# A nanobody against a clostridial DUF1292 protein

A phenylalanine near the end of the target's C-terminal helix marked this site, where the helix lay beside a few strands and a short loop. The target was a DUF1292 domain-containing protein from Clostridium, possibly just one domain of it, and the binder was a nanobody. All structures and binding effects here were model predictions, and experiments might disagree.

Target sequence: MNHSEFITVYNDAGKKVELELIDVVKLGSDEYVIAGPKDSNEAYAYKAVKRSASEVEYMSIGAGAEFNRVLEKFNSQDH

Starting nanobody: QVQLVETGGGLVQPGGSLKLSCAASGSTSRIKSIGWYRQAPGKQRELVATMNRNGYIFSEDSVKGRFTISRDNAKNTVYLQMNSLKPEDTAVYYCNALVRGRIVIHYWGQGTQVTVSS

Folding the sequences together gives this model.
Amino acid sequence: MNHSEFITVYNDAGKKVELELIDVVKLGSDEYVIAGPKDSNEAYAYKAVKRSASEVEYMSIGAGAEFNRVLEKFNSQDH
Amino acid sequence: QVQLVETGGGLVQPGGSLKLSCAASGSTSRIKSIGWYRQAPGKQRELVATMNRNGYIFSEDSVKGRFTISRDNAKNTVYLQMNSLKPEDTAVYYCNALVRGRIVIHYWGQGTQVTVSS
């Protein structure tokens, strides 16, 4: 996927939201996406979880150690 | 070799506002991201909001819509505007800067106390 692509997630109200894909972050065998609303500098991190050959689910990873590792990797690579 | 000094903490009523400042000095051109963490008594330190060099912002869900991170590059200062404060926001707020050299290094300020009391 390139940075002009979009992903769909469900927010806390259960509504589908479309987020612009910003970057892909790999940590070992795990893959994460950084995505945010179009025309906004807000960013979120999701884990890309393969559910089948043709389905990828984007899962919240909370605010613990996993999130902090993803955040550190993304922020350290921005120049 | 980055020093961070937080100011702006204090005692405020629920629903009130505070603006925190973090002044950075030293090797500030090497900072990749800068932001705010907080630690309440008996809890682990948690992210509040951070801004990287490209301007992307990550923030904790409980503060979205209430707290705004901003920066003034000329002053090497980052701000946290805190509105609609709740007792649950009571914590020591720490400035954190991420620097990338041979390794990733985090620099921390000494912290500023924010107390929201009814």
């Amino acid at each position: 996927m390139n940075h002009s692509e979009f992903i769909t997630v469900y927010n806390d109200a259960g509504k589908k939201v479309e987020l612009e894909l910003i970057d892909v972050v790999k940590l070992g065998s795990d893959e994460y996406v950084i995505a945010g609303p179009k025309d906004s500098n807000e960013a979120y991190a999701y884990k890309a979880v393969k559910r089948s050959a043709s389905e990828v689910e984007y899962m919240s990873i909370g605010a613990g150690a996993e999130f902090n590792r993803v955040l550190e990797k993304f922020n350290s690579q921005d120049h | 070799q980055v020093q961070l000094v937080e100011t702006g903490g204090g005692l405020v009523q629920p629903g009130g506002s505070l603006k925190l400042s973090c002044a950075a000095s030293g090797s500030t051109s090497r900072i990749k991201s800068i932001g705010w963490y907080r630690q309440a008594p008996g809890k682990q330190r948690e992210l509040v909001a951070t801004m990287n060099r490209n301007g992307y912002i990550f923030s904790e869900d409980s503060v979205k819509g209430r707290f705004t991170i901003s920066r003034d590059n000329a002053k090497n200062t980052v701000y946290l505007q805190m509105n609609s404060l709740k007792p649950e926001d009571t914590a020591v707020y720490y400035c954190n800067a991420l620097v990338r050299g041979r390794i990733v290094i985090h620099y921390w300020g000494q912290g500023t106390q924010v107390t929201v009391s009814s």

Numbering ran sequentially along each chain, without an antibody scheme. In the starting model, the nanobody's CDR2 lay across that phenylalanine, target F74. Binder Y56 and F58 both packed against it, while the backbone of binder I57 hydrogen-bonded to that of target N41 and A43. CDR1 touched target N75, and CDR3 met target E72 and S76. Each step mutated the running best, initially this design, and was compared with it.

## Step 1: N52→R/G55→L/I57→M

With N52→R/G55→L/I57→M, all in CDR2, predicted affinity fell sharply. The binding pose shifted. R52 traded the asparagine's hydrogen bond to target N75 for one to the backbone of target Q77, and L55 reached target I22 and F74. M57 gave up the backbone pairing and packed into much of the hydrophobic patch used by binder F58, while binder Y56 left target I22 and F74. The new packing apparently did not make up for displacing the loop, and the starting design stayed.

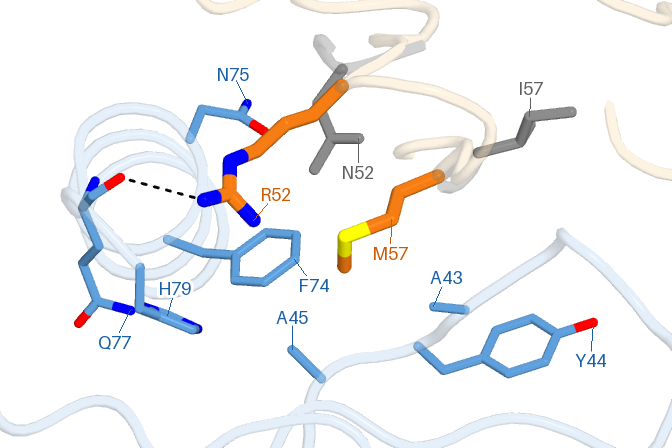
I57→M and N52→R near target A43, Y44, F74 and N75, with old side chains in gray, new ones in orange and target residues in blue. These views use one predicted model apiece and draw its polar contacts as dashes; a bond that most other predictions lack is treated as absent in the text.

## Step 2: K32→R/S33→G/L98→Q

K32→R/S33→G in CDR1, combined with L98→Q in CDR3, gave a better predicted binder. L98 had rested against target E72 and S76, a polar surface for a leucine. Q98 kept the packing on E72 and hydrogen-bonded to its backbone and to target N75 and S76. R32 bonded to the backbone of target N75, which the lysine had only grazed, while G33 largely withdrew from that residue. Binder Y37 gained a hydrogen bond to target N68, and binder N52 lost its bond to target N75.

A better polar match to the helix was the likely explanation, though no single mutation could be credited. All three were carried forward.

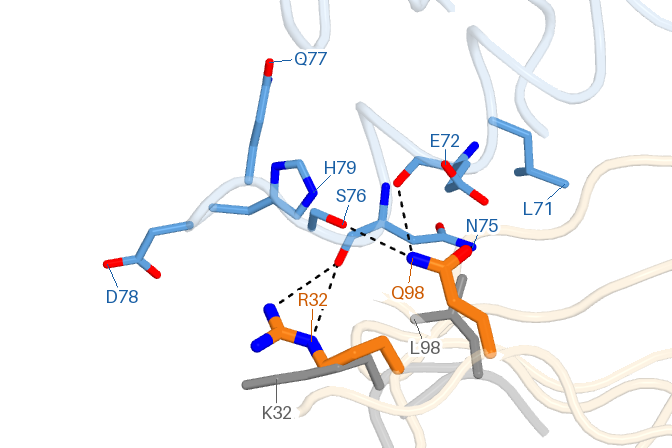
L98→Q and K32→R beside target E72, N75 and S76.

## Step 3: G33→S/N54→R/Q98→F

G33→S/N54→R/Q98→F was predicted to impair binding severely. S33 gained a hydrogen bond to target N75, and R54 formed a salt bridge with target D23. F98, however, could only pack against target E72 and N75, so all the glutamine's hydrogen bonds disappeared, as did the bond from binder Y37. Placing a ring on this polar face plausibly cost more than the new bonds returned. The step 2 design remained the running best.

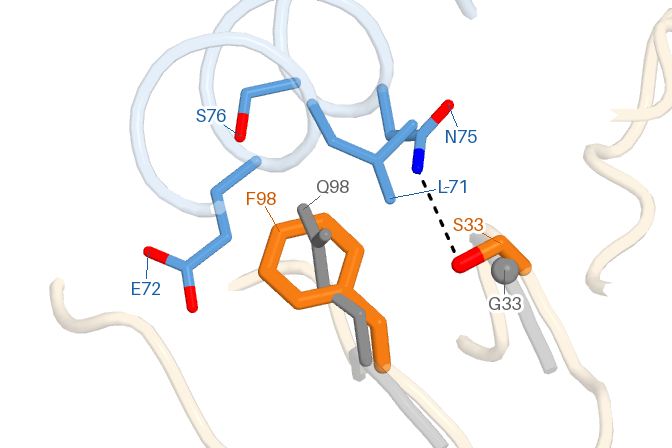
Q98→F and G33→S next to target L71, E72, N75 and S76.

## Step 4: N52→V/Y56→V/Q98→G

N52→V/Y56→V/Q98→G made a much poorer predicted binder. It could not be placed reliably on the target, so only the old contacts offered clues. N52 had contributed little, but Y56 had covered target I22, A43 and F74, and Q98 had bonded along the helix. Shrinking both probably weakened two parts of the interface at once.

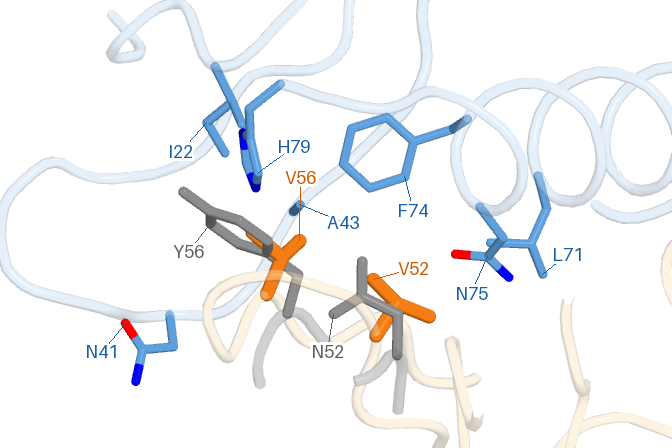
Y56→V and N52→V with target I22, A43, F74 and N75.

## Step 5: G33→Y/I57→S/V104→A

Predicted affinity dropped steeply with G33→Y/I57→S/V104→A. No dependable pose emerged. A tyrosine may have been too bulky where G33 skirted target N75, and alanine offered less than V104 to pack on target E72. Serine could in principle keep the backbone bonds of I57, but it favors an extended strand less than isoleucine does.

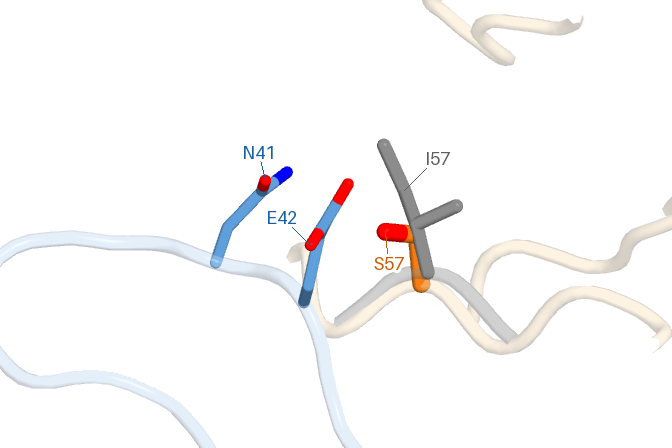
I57→S alongside target N41 and E42.

## Step 6: I57→V/F58→L

The pair I57→V/F58→L was predicted to impair binding heavily. V57 preserved the backbone pairing with target N41 and A43. L58 still touched target A43, F67, L71 and F74, but fell short of target I34 and Y44, which the phenylalanine had reached. Incomplete filling of this hydrophobic pocket seemed the likelier cause, although the valine was not tested alone.

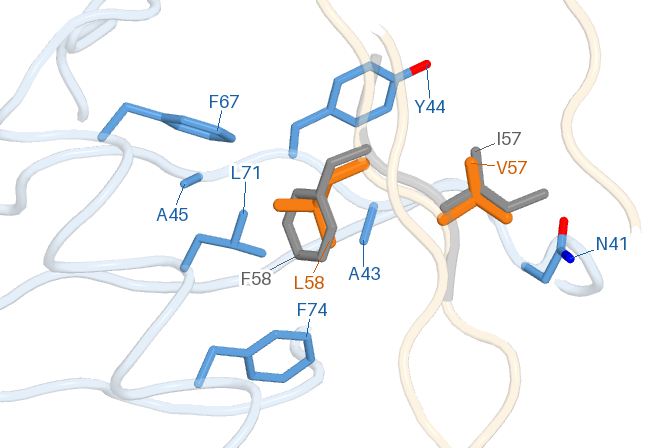
F58→L and I57→V among target N41, A43, Y44, F67, L71 and F74.

## Step 7: R53→D/N54→R

Predicted affinity rose with R53→D/N54→R in CDR2. R53 had held no stable contact in the running best, and D53 only brushed target H79. Where N54 had leaned on target H79, the longer R54 also packed on target F74 and hydrogen-bonded to its backbone. Binder N52 regained its bond to target N75.

Arginine suited the spot, since carbonyls at the end of a helix are free to accept hydrogen bonds. It had also appeared in the much poorer step 3 variant, however, so any benefit seemed to depend on the accompanying mutations. This pair joined the running best.

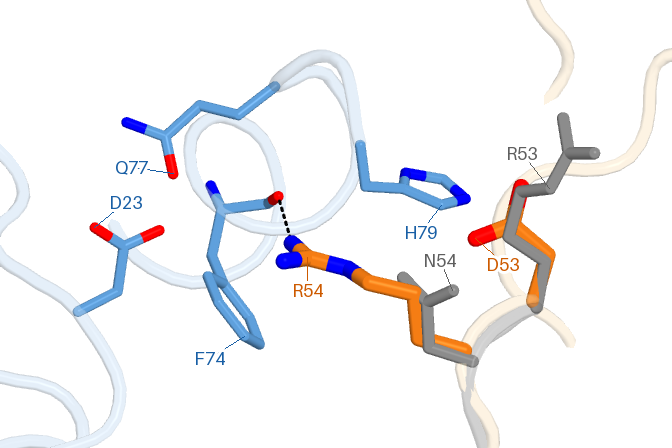
N54→R and R53→D near target D23, F74, Q77 and H79.

## Step 8: I34→L/R100→L/H106→N

I34→L/R100→L/H106→N left predicted affinity about the same. Binder position 34 made no lasting target contact with either side chain. L100 packed on target S76, where R100 had held nothing, and N106 kept the histidine's hydrogen bond to target E72. Binder framework residues E46 and L47 picked up target A63, but binder T50 lost target L71, and binder R54 and Q98 each lost a bond to the helix backbone. Gains and losses appeared to cancel, and the step 7 design stayed.

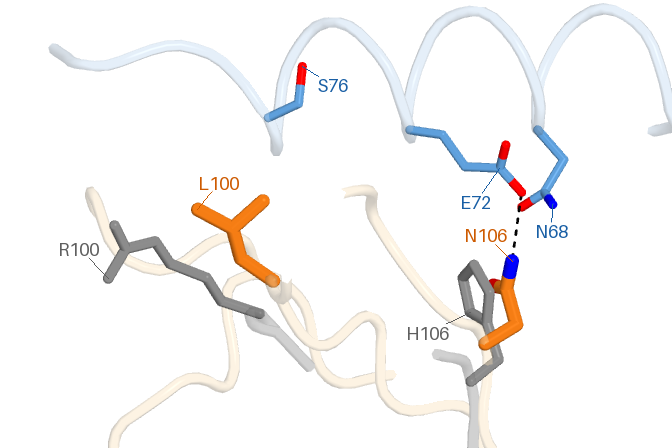
H106→N and R100→L by target N68, E72 and S76.

## Step 9: R32→N/D53→L/R54→M

R32→N/D53→L/R54→M yielded a far poorer predicted binder. Its position on the target was uncertain. R32 had packed on target N75, and R54 had bonded to the backbone of target F74, which a methionine side chain cannot do. Removing both arginines may also have weakened the attraction to this acidic target.

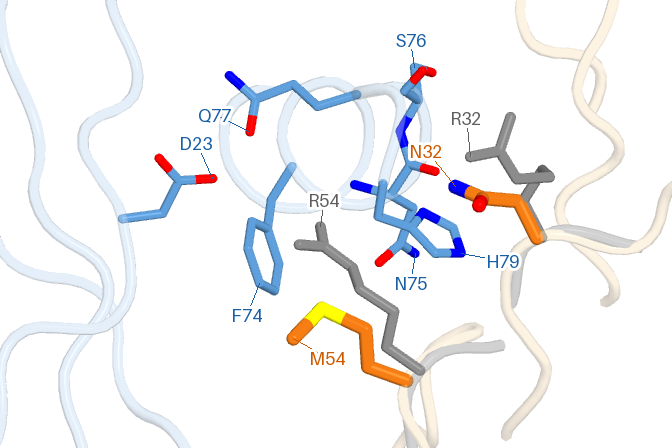
R54→M and R32→N, laid onto the earlier design's pose, with target F74, N75 and H79.

## Step 10: I57→M/F58→Y

After I57→M/F58→Y, predicted affinity fell a long way. The model found no convincing complex. Tyrosine added only a hydroxyl to F58, but a polar group may have fitted badly among target I34, F67, L71 and F74. Methionine at 57, seen in the shifted pose of step 1, could equally have unsettled the backbone pairing.

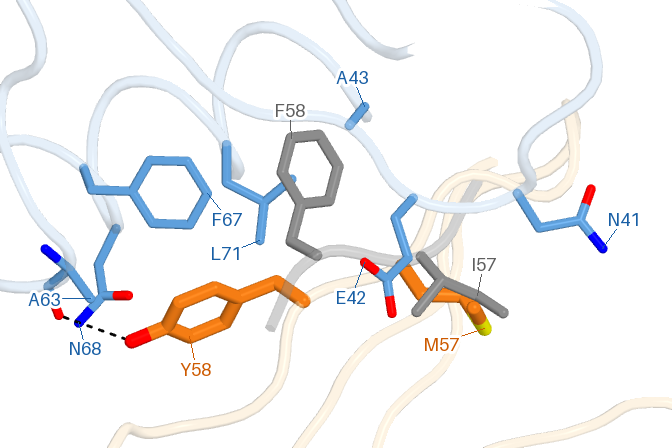
F58→Y and I57→M around target N41, A43, F67 and L71.

## Step 11: T50→G/R54→N/G55→H

T50→G/R54→N/G55→H was predicted to impair binding greatly. With no trustworthy pose, the cause was open. Glycine removed the side chain that had packed on target L71, and N54 undid the arginine that bonded to target F74. G55 had scarcely touched target N41, but its flexibility may have helped the CDR2 turn.

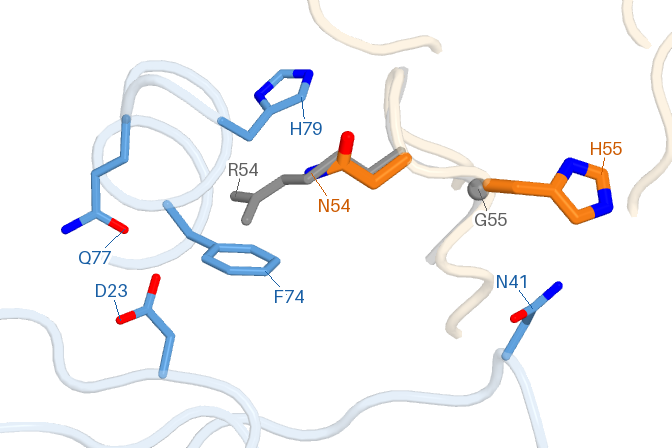
R54→N and G55→H, superimposed on the earlier design's pose, near target N41, F74 and H79.

## Step 12: R100→L/H106→N

Predicted affinity was essentially unchanged by R100→L/H106→N. As in step 8, L100 met target S76, N106 bonded to target E72, and the framework gained target A63. Binder T50 again lost target L71, and binder Q98 lost its bonds to target S76 and the E72 backbone. The matching outcome suggested that I34→L had mattered little. The pair was not kept.

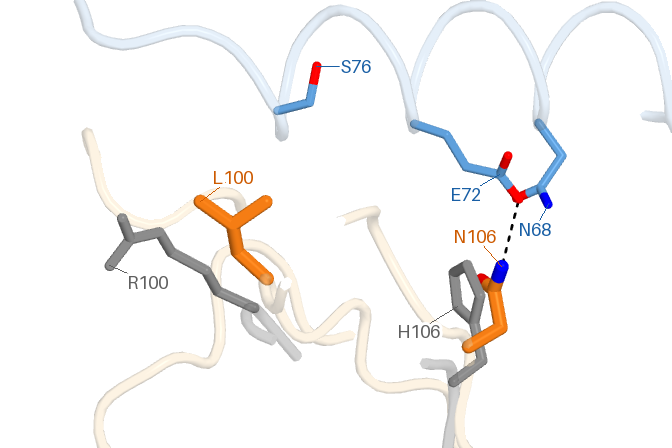
H106→N and R100→L facing target N68, E72 and S76.

## Step 13: D53→E/Y56→G

The D53→E/Y56→G variant was a much poorer predicted binder. It had no well-defined pose. D53→E was a conservative change at the rim, near target H79, whereas Y56→G stripped away the ring covering target I22, A43 and F74. As in step 4, losing the tyrosine was a likely cause.

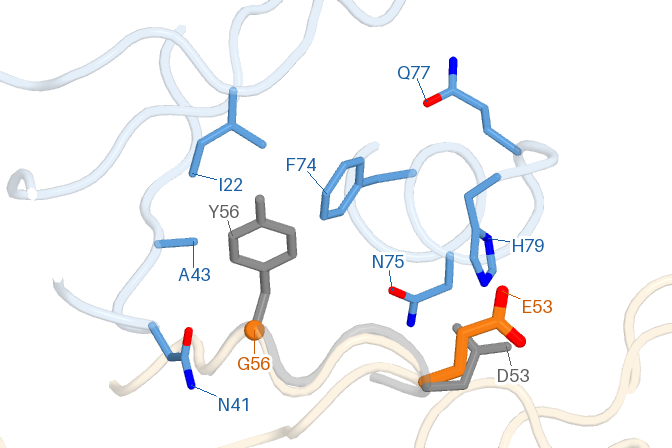
Y56→G and D53→E, placed on the earlier design's pose, with target I22, A43, F74 and H79.

## Step 14: N52→V/Y56→R/F58→Y

N52→V/Y56→R/F58→Y sent predicted affinity sharply down. The variant could not be docked with confidence. Valine could not reproduce the hydrogen bond from N52 to target N75, and the other mutations brought a charge and a hydroxyl to the hydrophobic surface around target F74. Any of the three could have contributed.

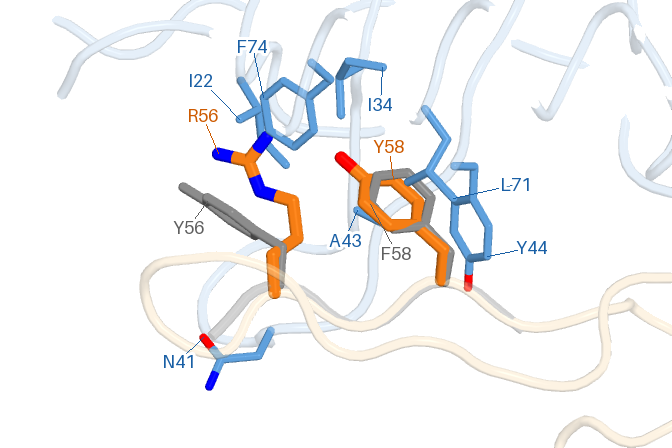
F58→Y and Y56→R, overlaid on the earlier design's pose, among target I22, I34, Y44, L71 and F74.

## Step 15: R32→S/T50→W/F58→M

R32→S/T50→W/F58→M was predicted to impair binding substantially. Again the pose was unresolved. Serine shortened the side chain that had reached target N75, and tryptophan may have crowded target L71, where T50 had fitted. Methionine kept position 58 hydrophobic but lacked the flat ring that had sat among the target's aromatic residues.

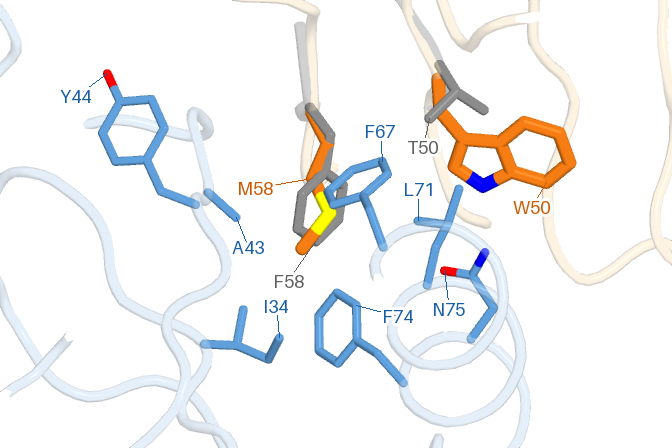
F58→M and T50→W against target I34, Y44, F67, L71 and F74.

## Step 16: R54→Y/G55→K/F58→I

A far poorer predicted binder came from R54→Y/G55→K/F58→I. No reliable complex was obtained. The mutations replaced the arginine bonded to target F74, the glycine beside target N41 and the ring in the hydrophobic pocket. A short, branched isoleucine probably underfilled that pocket, as leucine seemed to in step 6.

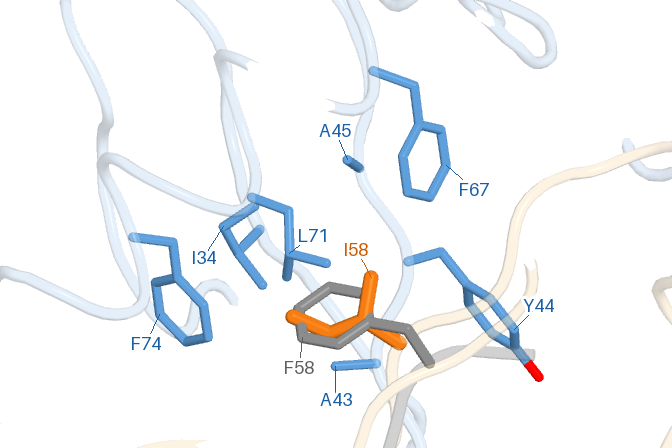
F58→I surrounded by target I34, A43, Y44, F67, L71 and F74.

## Step 17: Q98→D/H106→N

With Q98→D/H106→N in CDR3, predicted affinity fell steeply. D98 kept the hydrogen bond to target N75 but lost target E72 and S76, and N106 now hardly reached target E72. Because N106 had been tolerated alongside L100, the aspartate was the stronger suspect. It was shorter than glutamine, could not donate a hydrogen bond to a carbonyl, and brought negative charge near target E72.

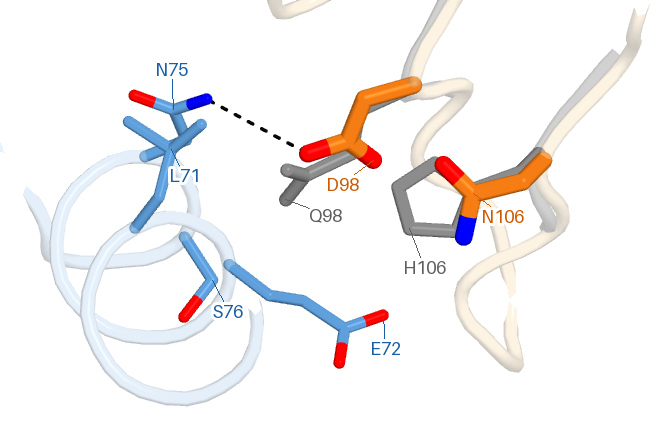
Q98→D and H106→N close to target E72, N75 and S76.

## The overall best design

The step 7 design finished as the best, carrying K32→R/S33→G/R53→D/N54→R/L98→Q. It was a far better predicted binder than the starting nanobody, and its interface was modelled with confidence.

Final nanobody: QVQLVETGGGLVQPGGSLKLSCAASGSTSRIRGIGWYRQAPGKQRELVATMNDRGYIFSEDSVKGRFTISRDNAKNTVYLQMNSLKPEDTAVYYCNAQVRGRIVIHYWGQGTQVTVSS

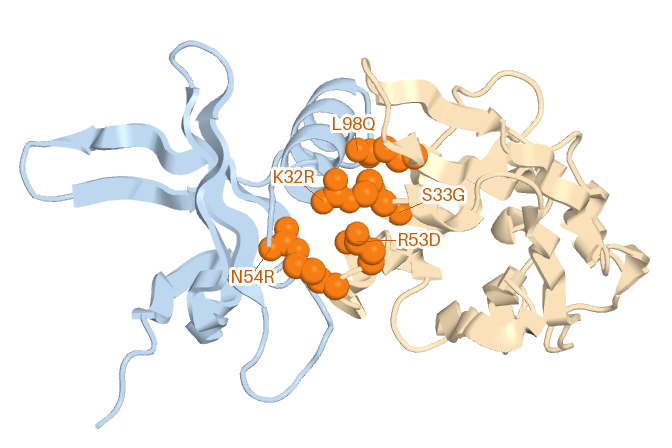
The whole final complex, with the target in pale blue, the binder in pale orange and the side chains that differ from the start as orange spheres.

## What this target wants

The predictions favored an aromatic CDR2 core, with binder F58 filling the pocket of target I34, A43, Y44, F67, L71 and F74, and binder Y56 covering target I22, A43 and F74. Between them, binder I57 paired its backbone with target N41 and A43, supported by a small T50 and a flexible G55. Every variant that altered one of these five positions was a much poorer predicted binder, though each carried more than one mutation.

Along the helix's polar face, the predictions favored long hydrogen-bond donors: binder Q98 against target E72, N75 and S76, and binder R54 at the backbone of target F74. Binder R32 and N52 added contacts with target N75, while binder positions 34, 100 and 106 tolerated the changes of step 8. The choices to avoid, on this evidence, were smaller or more polar replacements for the two aromatics, bulk at binder positions 50 and 55, and an aromatic, acidic or missing side chain at binder position 98.